Side-chain changes in a minibinder against a DUF982 domain-containing protein

The target is a DUF982 domain-containing protein from Hyphomicrobiales.

Target sequence: MKDKIFDSPVFVKDGKFTIVEIASLGDALDFLDEWPIELQDVLYETTMRVCMSAHDGGHPLNAARDTFAKWAKSANILEDVALMPAWMTGPKSGPGGVLT

Starting binder sequence: SRHQRPGIIWLGAARIIMDALRQFPSDAELMREWLHFKSLHAQHMDAWARYQADPESEALDRELDRLNAQLQGSAERIDARFERLKRAAQ

Co-folded model of the target and the binder:
């Protein structure tokens, strides 16, 4: 019933061409559950433990968010979306003079 | 989950495209494929909006799957062309 929403989302790479928004503790746990077992190092295990503890109310929510972001950075999947190209935001954003 | 966030999913592809166009601004194949990708992305945004209004539509569900596959293929073609151009420029 109560998915715990982060103060700000974490954006992570999901393959070469796409990203995913991690906006909640549930999103973080779902993403961690799919991470390849051969890449599950000590920092992954710490992150999973912290996120699971926060889910149970035993750890501060935004400390868990920061731990997840730290892990994502160490895994080289942390993404900065601050400079999204204008043509991605709507059908009328047309670089090169193309109008729709 | 079949739900997709508006406009942000393809940021990885967008970064590759902008880098390719910056490095090879005169390549006609990159330009054609980017315009194709942009058109597909606009169709994806439109289909997503319609799907949110009618999430039980099997036709819209199939259209979103088709558009995702076409966007993936377009991104792969751009990436492959970019890699070929970089290699030729060595």
């Amino acid at each position: 019933m109560k998915d715990k929403i982060f103060d700000s989302p974490v954006f992570v790479k999901d393959g070469k061409f796409t990203i995913v928004e991690i906006a909640s503790l549930g999103d973080a746990l779902d993403f961690l559950d799919e991470w390849p077992i051969e890449l599950q190092d000590v920092l992954y295990e710490t992150t999973m433990r912290v996120c699971m503890s926060a889910h149970d109310g035993g750890h501060p929510l935004n400390a868990a968010r920061d731990t997840f972001a730290k892990w994502a950075k160490s895994a080289n999947i942390l993404e900065d979306v601050a400079l999204m190209p204008a043509w991605m935001t709507g059908p009328k954003s047309g670089p090169g003079g193309v109008l729709t | 989950s079949r739900h997709q966030r508006p406009g942000i999913i393809w940021l990885g592809a967008a970064r590759i495209i902008m880098d390719a166009l910056r490095q090879f601004p005169s390549d006609a194949e990159l330009m054609r494929e980017w315009l194709h990708f942009k058109s597909l992305h606009a169709q994806h945004m439109d289909a997503w909006a319609r799907y949110q209004a009618d999430p039980e539509s099997e036709a819209l569900d199939r259209e979103l799957d088709r558009l995702n596959a076409q966007l993936q293929g377009s991104a792969e073609r751009i990436d492959a062309r970019f890699e070929r151009l970089k290699r030729a420029a060595q």

Nothing here rests on binding measurements; every structure and outcome is predicted.

The first mutant makes two changes to the starting binder, Gly12Leu in helix 1 and Trp34Phe in helix 2. Gly12 forms a backbone hydrogen bond with target Phe17, and Trp34 only grazes target Trp87. The modelled interface improves, and this mutant becomes the parent, the design on which further changes are made. Leu12 reaches target Lys13, Lys16, Phe17, Thr18, Ile19 and Glu79, while Phe34 settles against Trp87. Both may bury more nonpolar surface, but their contributions cannot be separated.

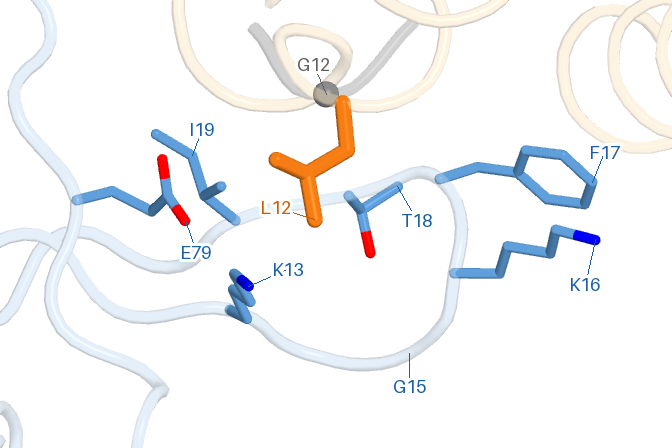
Gly12Leu beside target Lys13, Lys16, Phe17, Ile19 and Glu79, with the old residue in gray, the new side chain in orange and the target's residues in blue. In every panel, a dashed line is a polar contact in that particular model; the text counts only contacts that most of the models share.

The next mutant combines Leu11Tyr in helix 1 with Gln72Met in helix 3. Leu11 lies against target Ile19, Val81 and Met84, and Gln72 against target Phe17. Predicted affinity rises, and both changes pass into the parent. Tyr11 keeps the leucine's contacts, adds target Glu79 and hydrogen-bonds to the backbone of target Ala82. Met72 offers the Phe17 ring a less polar neighbour. Either the added hydrogen bond or better nonpolar packing could account for the gain.

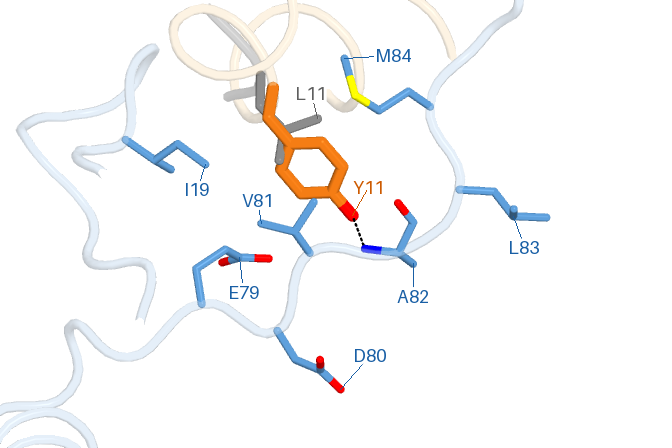
Leu11Tyr with target Ile19 and the stretch from Glu79 to Met84.

Phe34Val replaces the helix 2 ring that rests on target Trp87 with a small, branched side chain. Computed binding is about the same, and the parent is kept. Val34 makes no lasting target contact, and Trp87 loses binder Met18 as a neighbour while gaining binder His41. The ring at position 34 appears dispensable, perhaps because other binder residues also cover Trp87.

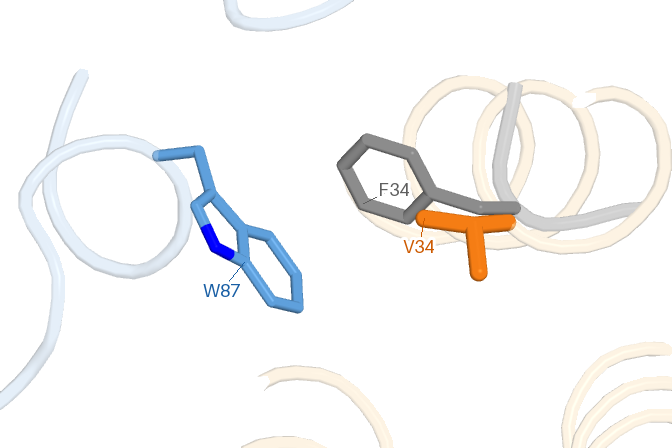
Phe34Val next to target Trp87.

Trp10Tyr, in the N-terminal loop, is paired with Phe34Ile. Trp10 touches target Phe17 and Thr18, and Phe34 touches target Trp87. The mutant ranks about level with the parent and is set aside. Tyr10 retains only Thr18, and Ile34 has no stable partner on the target. Binder Ile17 and His41 meet Trp87 in place of Met18, and binder Ile8 reaches target Met84, which may offset the lost aromatic contacts.

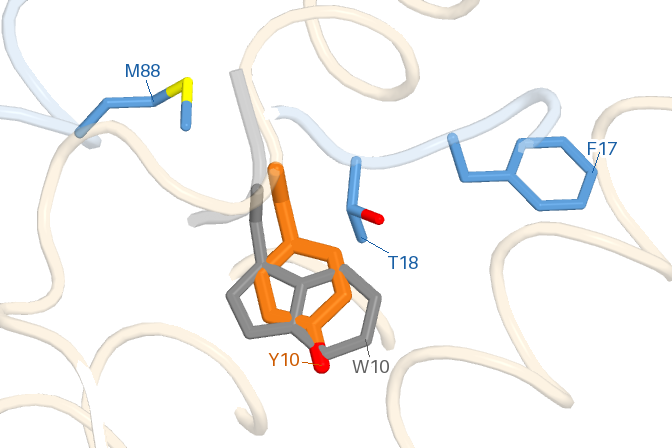
Trp10Tyr with target Phe17, Thr18 and Met88.

Arg5Gly and Ile8Leu both fall in the N-terminal loop, where Arg5 has no persistent target contact and Ile8 sits against target Phe11 and Ile19. Predicted affinity hardly moves, so neither change is kept. Gly5 is also unengaged, and Leu8 holds Phe11 while trading Ile19 for target Met84. The two aliphatic side chains seem to serve this nonpolar patch about equally well.

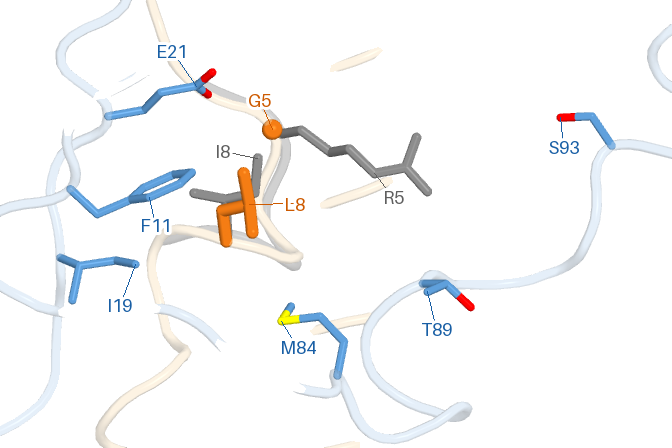
Ile8Leu and Arg5Gly with target residues including Phe11, Ile19, Glu21 and Met84.

Another mutant joins Gln4Arg in the loop to Glu76Leu in helix 3. Gln4 brushes target Glu21, and Glu76 lies against target Phe17. The modelled interface is neither better nor worse, and the parent stands. Arg4 finds no steady partner, Leu76 maintains the Phe17 contact, and binder Ile8 picks up target Met84. Placing a positive charge near an acidic residue is apparently not enough to form a salt bridge here.

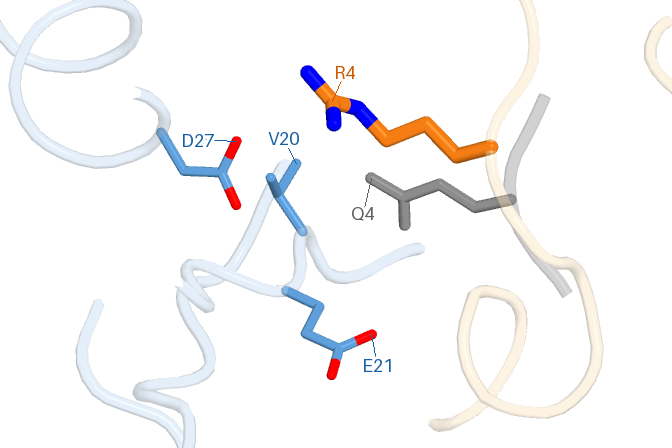
Gln4Arg with target Val20, Glu21 and Asp27.

Gly7Arg puts a long, charged side chain at a loop position that only skims target Met84 and Met88. Computed binding goes up, and the mutant becomes the parent. Arg7 lies against target Glu21, pairs with it through a backbone hydrogen bond, and also hydrogen-bonds to the backbone of target Thr100. The neighbouring loop shifts: binder Pro6 meets target Val20, Ile8 moves from target Phe11 and Ile19 to Thr18, and Ile9 moves from Thr18 to Phe11. The gain probably reflects a better fit of the whole loop along the target strand, as well as the arginine's own contacts.

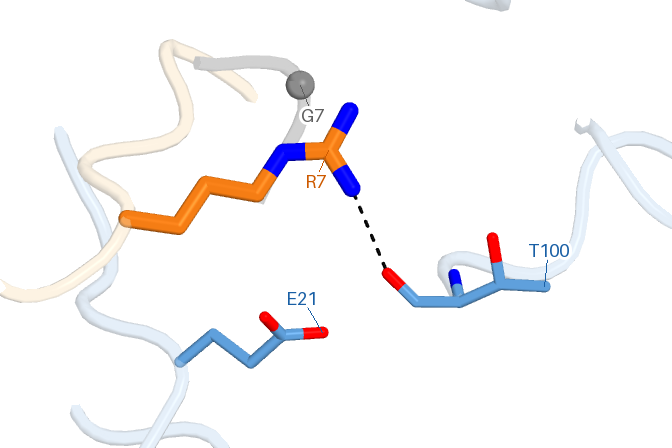
Gly7Arg with target Glu21 and Thr100, the old binder superimposed on the new pose.

Leu12Val shortens the helix 1 side chain that contacts target Lys13 and the run from Lys16 to Ile19. The mutant ranks lower, and Leu12 stays. Val12 preserves the backbone hydrogen bond to Phe17 and still touches Lys16 and Phe17, but no longer reaches Lys13, Thr18 or Ile19. Binder Ile16 also loses Lys16, and new contacts from binder His3 to target Gly26 and Asp27 do not compensate. Valine branches close to the backbone, so it may sit awkwardly in this helix while lacking leucine's reach.

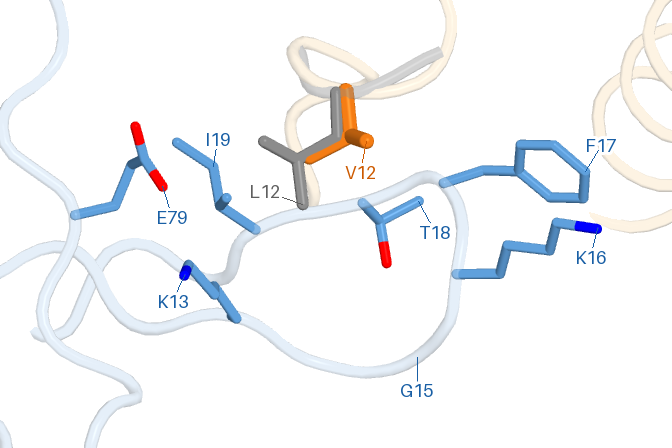
Leu12Val with target Lys13, Gly15 through Ile19, and Glu79.

Ile17Val trims a binder residue in helix 1 that has only a glancing contact with target Trp87. There is little change in predicted affinity, and the parent is retained. Val17 has no regular contact with the target, and binder Ala14 and Met18 both lose target Pro85. These contacts seem to contribute little.

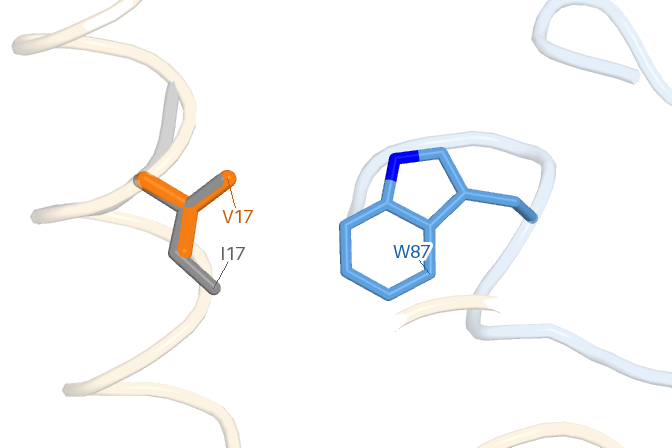
Binder Ile17Val near target Trp87.

Met18Glu in helix 1 and Ala69Glu in helix 3 add negative charge. Met18 rests on target Pro85 and Trp87, whereas Ala69 does not engage the target. Computed binding holds roughly steady, and neither change is adopted. Glu18 keeps Pro85 and forms a hydrogen bond with Trp87, which may substitute for the methionine's packing; Glu69 remains unengaged. Elsewhere, binder His41 loses Trp87, and His3 gains contacts with target Asp3, Gly26 and Asp27.

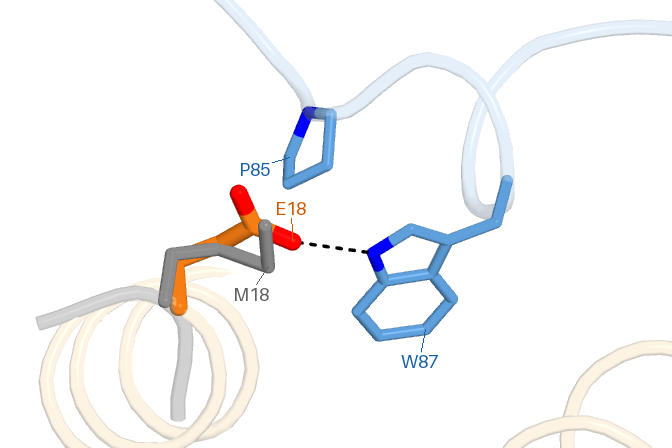
Met18Glu with target Pro85 and Trp87.

Pro6Asn in the loop comes together with Tyr11Val. Pro6 touches target Val20, while Tyr11 contacts target Ile19, Glu79, Val81 and Met84 and hydrogen-bonds to the Ala82 backbone. The modelled interface deteriorates, leaving the parent in place. Asn6 still touches Val20, but Val11 retains only Ile19 and Met84. Binder Leu12 loses its backbone bond to target Phe17, although Arg15 gains a hydrogen bond to the backbone of target Asp80. Valine may be too short to span this patch, or the loop may loosen without its proline.

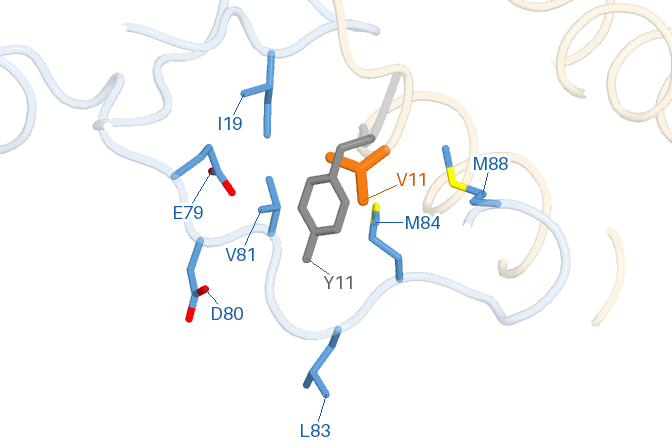
Tyr11Val with target residues including Ile19, Glu79, Val81 and Met84.

Tyr11Leu and Leu12Gly restore two starting residues in helix 1. In the parent, Tyr11 bridges target Ile19 and the loop around Val81, and Leu12 covers target Lys13 and Lys16 through Ile19. This mutant ranks about the same, and the parent is unchanged. Leu11 touches Ile19, Val81 and Met84, and Gly12 keeps only the backbone bond to Phe17. Binder Met18 loses target Pro85, and His41 loses target Trp87. The contacts do not explain why so much lost packing is tolerated, but the result suggests that valine's problem at position 12 is shape more than size.

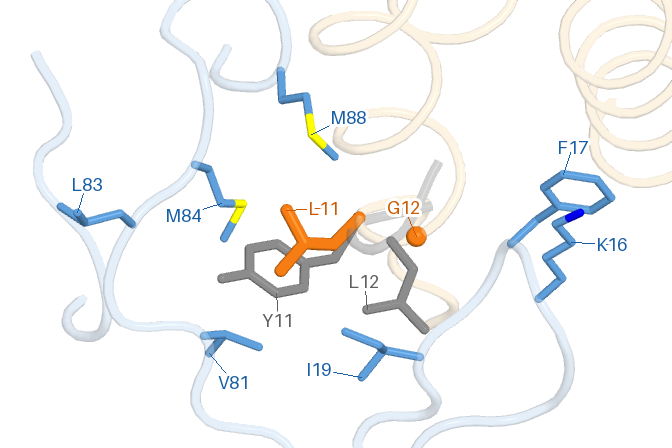
Tyr11Leu and Leu12Gly with target residues including Lys16, Phe17, Ile19, Val81 and Met84.

Tyr11Leu is next combined with Gln23Arg, further along helix 1. Tyr11 supplies the hydrogen bond to target Ala82 and the packing around it, and Gln23 has no settled target contact. Predicted affinity is essentially unaltered, and the changes are dropped. Leu11 contacts target Ile19, Val81, Met84 and Met88, while Arg23 finds no partner. Binder Leu12 loses its backbone bond to target Phe17, and Met18 loses target Pro85. Leucine, unlike valine, still reaches Val81, which may be why it suffices.

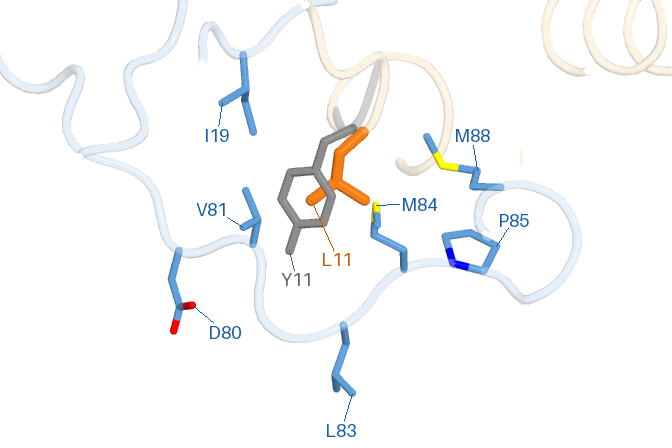
Tyr11Leu among target residues including Ile19, Val81, Met84 and Met88.

Arg7Pro and Glu76Gln alter the loop and helix 3. Arg7 hydrogen-bonds to the backbones of target Glu21 and Thr100, and Glu76 touches target Phe17. Computed binding goes down, so the parent carries on. Pro7 makes neither bond and scarcely reaches Glu21, and binder Pro6 loses target Val20. Gln76 keeps the Phe17 contact, and binder Trp48 gains target Gly94 and Pro95. Proline lacks both a backbone NH and arginine's reach, making it the likelier cause, although it is not tested alone.

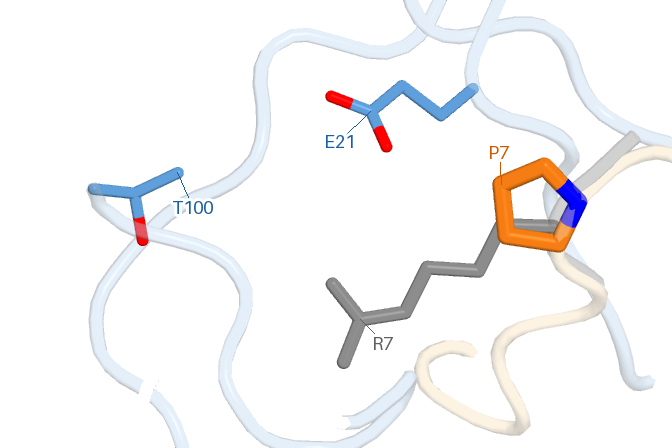
Arg7Pro with target Glu21 and Thr100.

Arg15Lys conserves the charge of a helix 1 residue that forms a salt bridge with target Glu79. The modelled interface is of much the same quality, and Arg15 is kept. Lys15 makes only marginal contact with Glu79, while binder His3 gains contact with target Gly26 and hydrogen-bonds to Asp27. Either the salt bridge is worth little or the His3 contacts mask its loss.

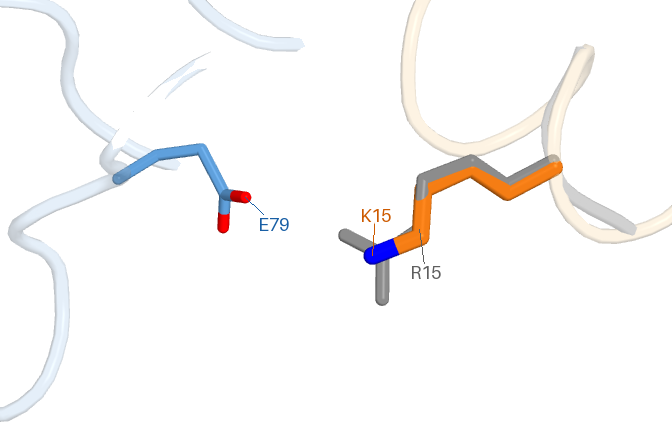
Arg15Lys beside target Glu79.

Arg2Phe in the loop is paired with Ala14Gln in helix 1. Arg2 touches target Gly26 and forms salt bridges with Asp27 and Asp30, and Ala14 nestles among target Pro85, Trp87 and Met88. Predicted affinity falls, and the mutant is discarded. Phe2 contacts only target Leu29, and Gln14 only Met88. Binder Tyr11 loses target Glu79 and Val81 and Met18 loses Pro85, although Arg7 gains a hydrogen bond to the backbone of target Thr89. Lost charge pairing, crowding by the larger polar glutamine, or both could be responsible.

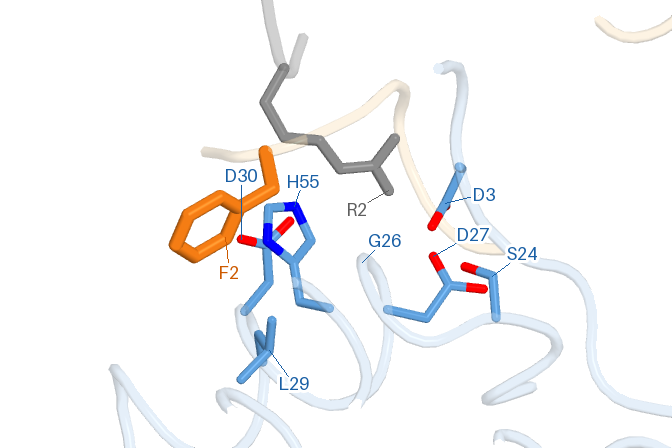
Arg2Phe with target residues including Gly26, Asp27, Leu29 and Asp30.

Tyr11Leu and Met72Gln return both positions to their starting residues. Tyr11 engages target Ile19, Glu79, Val81, Ala82 and Met84, and Met72 leans on target Phe17. The mutant ranks alongside the parent and does not replace it. Leu11 keeps Ile19, Val81 and Met84, and Gln72 keeps Phe17; binder Ile8 gains target Val20, and Met18 loses target Pro85. The earlier advantage of Tyr11 with Met72 is thus not evident once Arg7 is present, possibly because the shifted loop makes it redundant.

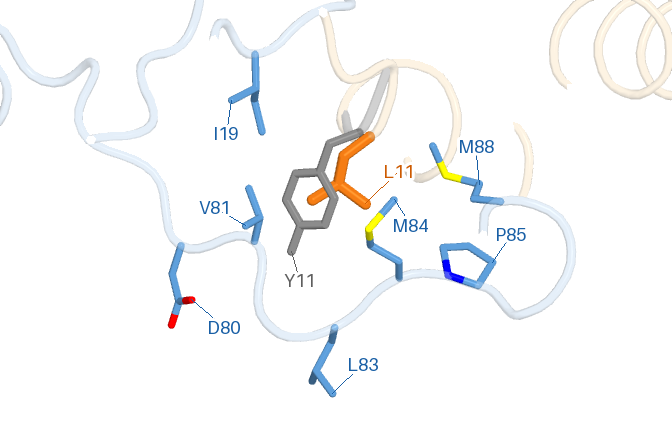
Tyr11Leu with target Ile19, Val81, Met84 and their neighbours.

The best design overall is the parent produced by Gly7Arg, which also carries Leu11Tyr, Gly12Leu, Trp34Phe and Gln72Met. It ranks far higher than the starting binder, and its interface is predicted with confidence.

Final binder sequence: SRHQRPRIIWYLAARIIMDALRQFPSDAELMREFLHFKSLHAQHMDAWARYQADPESEALDRELDRLNAQLMGSAERIDARFERLKRAAQ

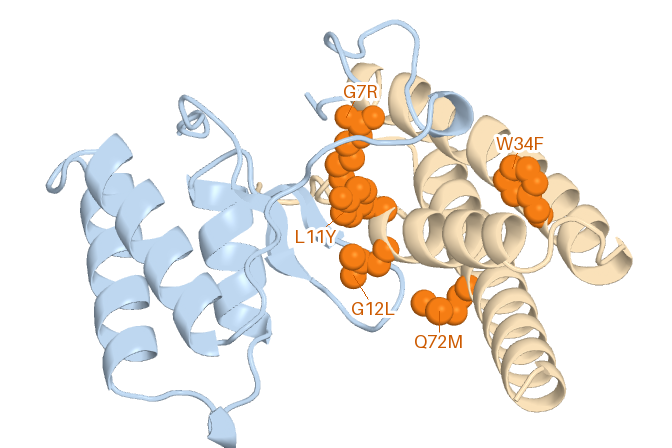
The whole final complex, with the target in pale blue, the binder in pale orange and the side chains that differ from the start as orange spheres.

The predictions favor a binder whose N-terminal loop and first helix follow the target from Phe17 to Glu21, with backbone hydrogen bonds from binder positions 7, 9, 12 and 13. Arginine at position 7 is the only gain traced to a single change. Position 11 suits tyrosine or leucine, both long enough to span target Ile19, Val81 and Met84. Position 12 suits leucine, although glycine is tolerated alongside Leu11.

Two aromatic residues of the target organize much of the remaining modelled interface. Phe17 is surrounded by binder Trp10, Ala13, Ile16 and helix 3, and Trp87 by binder Ala14, Met18 and helix 2. Positions 10, 18, 34, 72 and 76 around these rings accept some variation. The predictions also favor keeping a positive residue at position 2, facing target Asp27 and Asp30, together with a small one at position 14, though these two are only tested jointly. They argue directly against valine at position 12 and, less certainly because the changes come in pairs, against proline at position 7 and valine at position 11.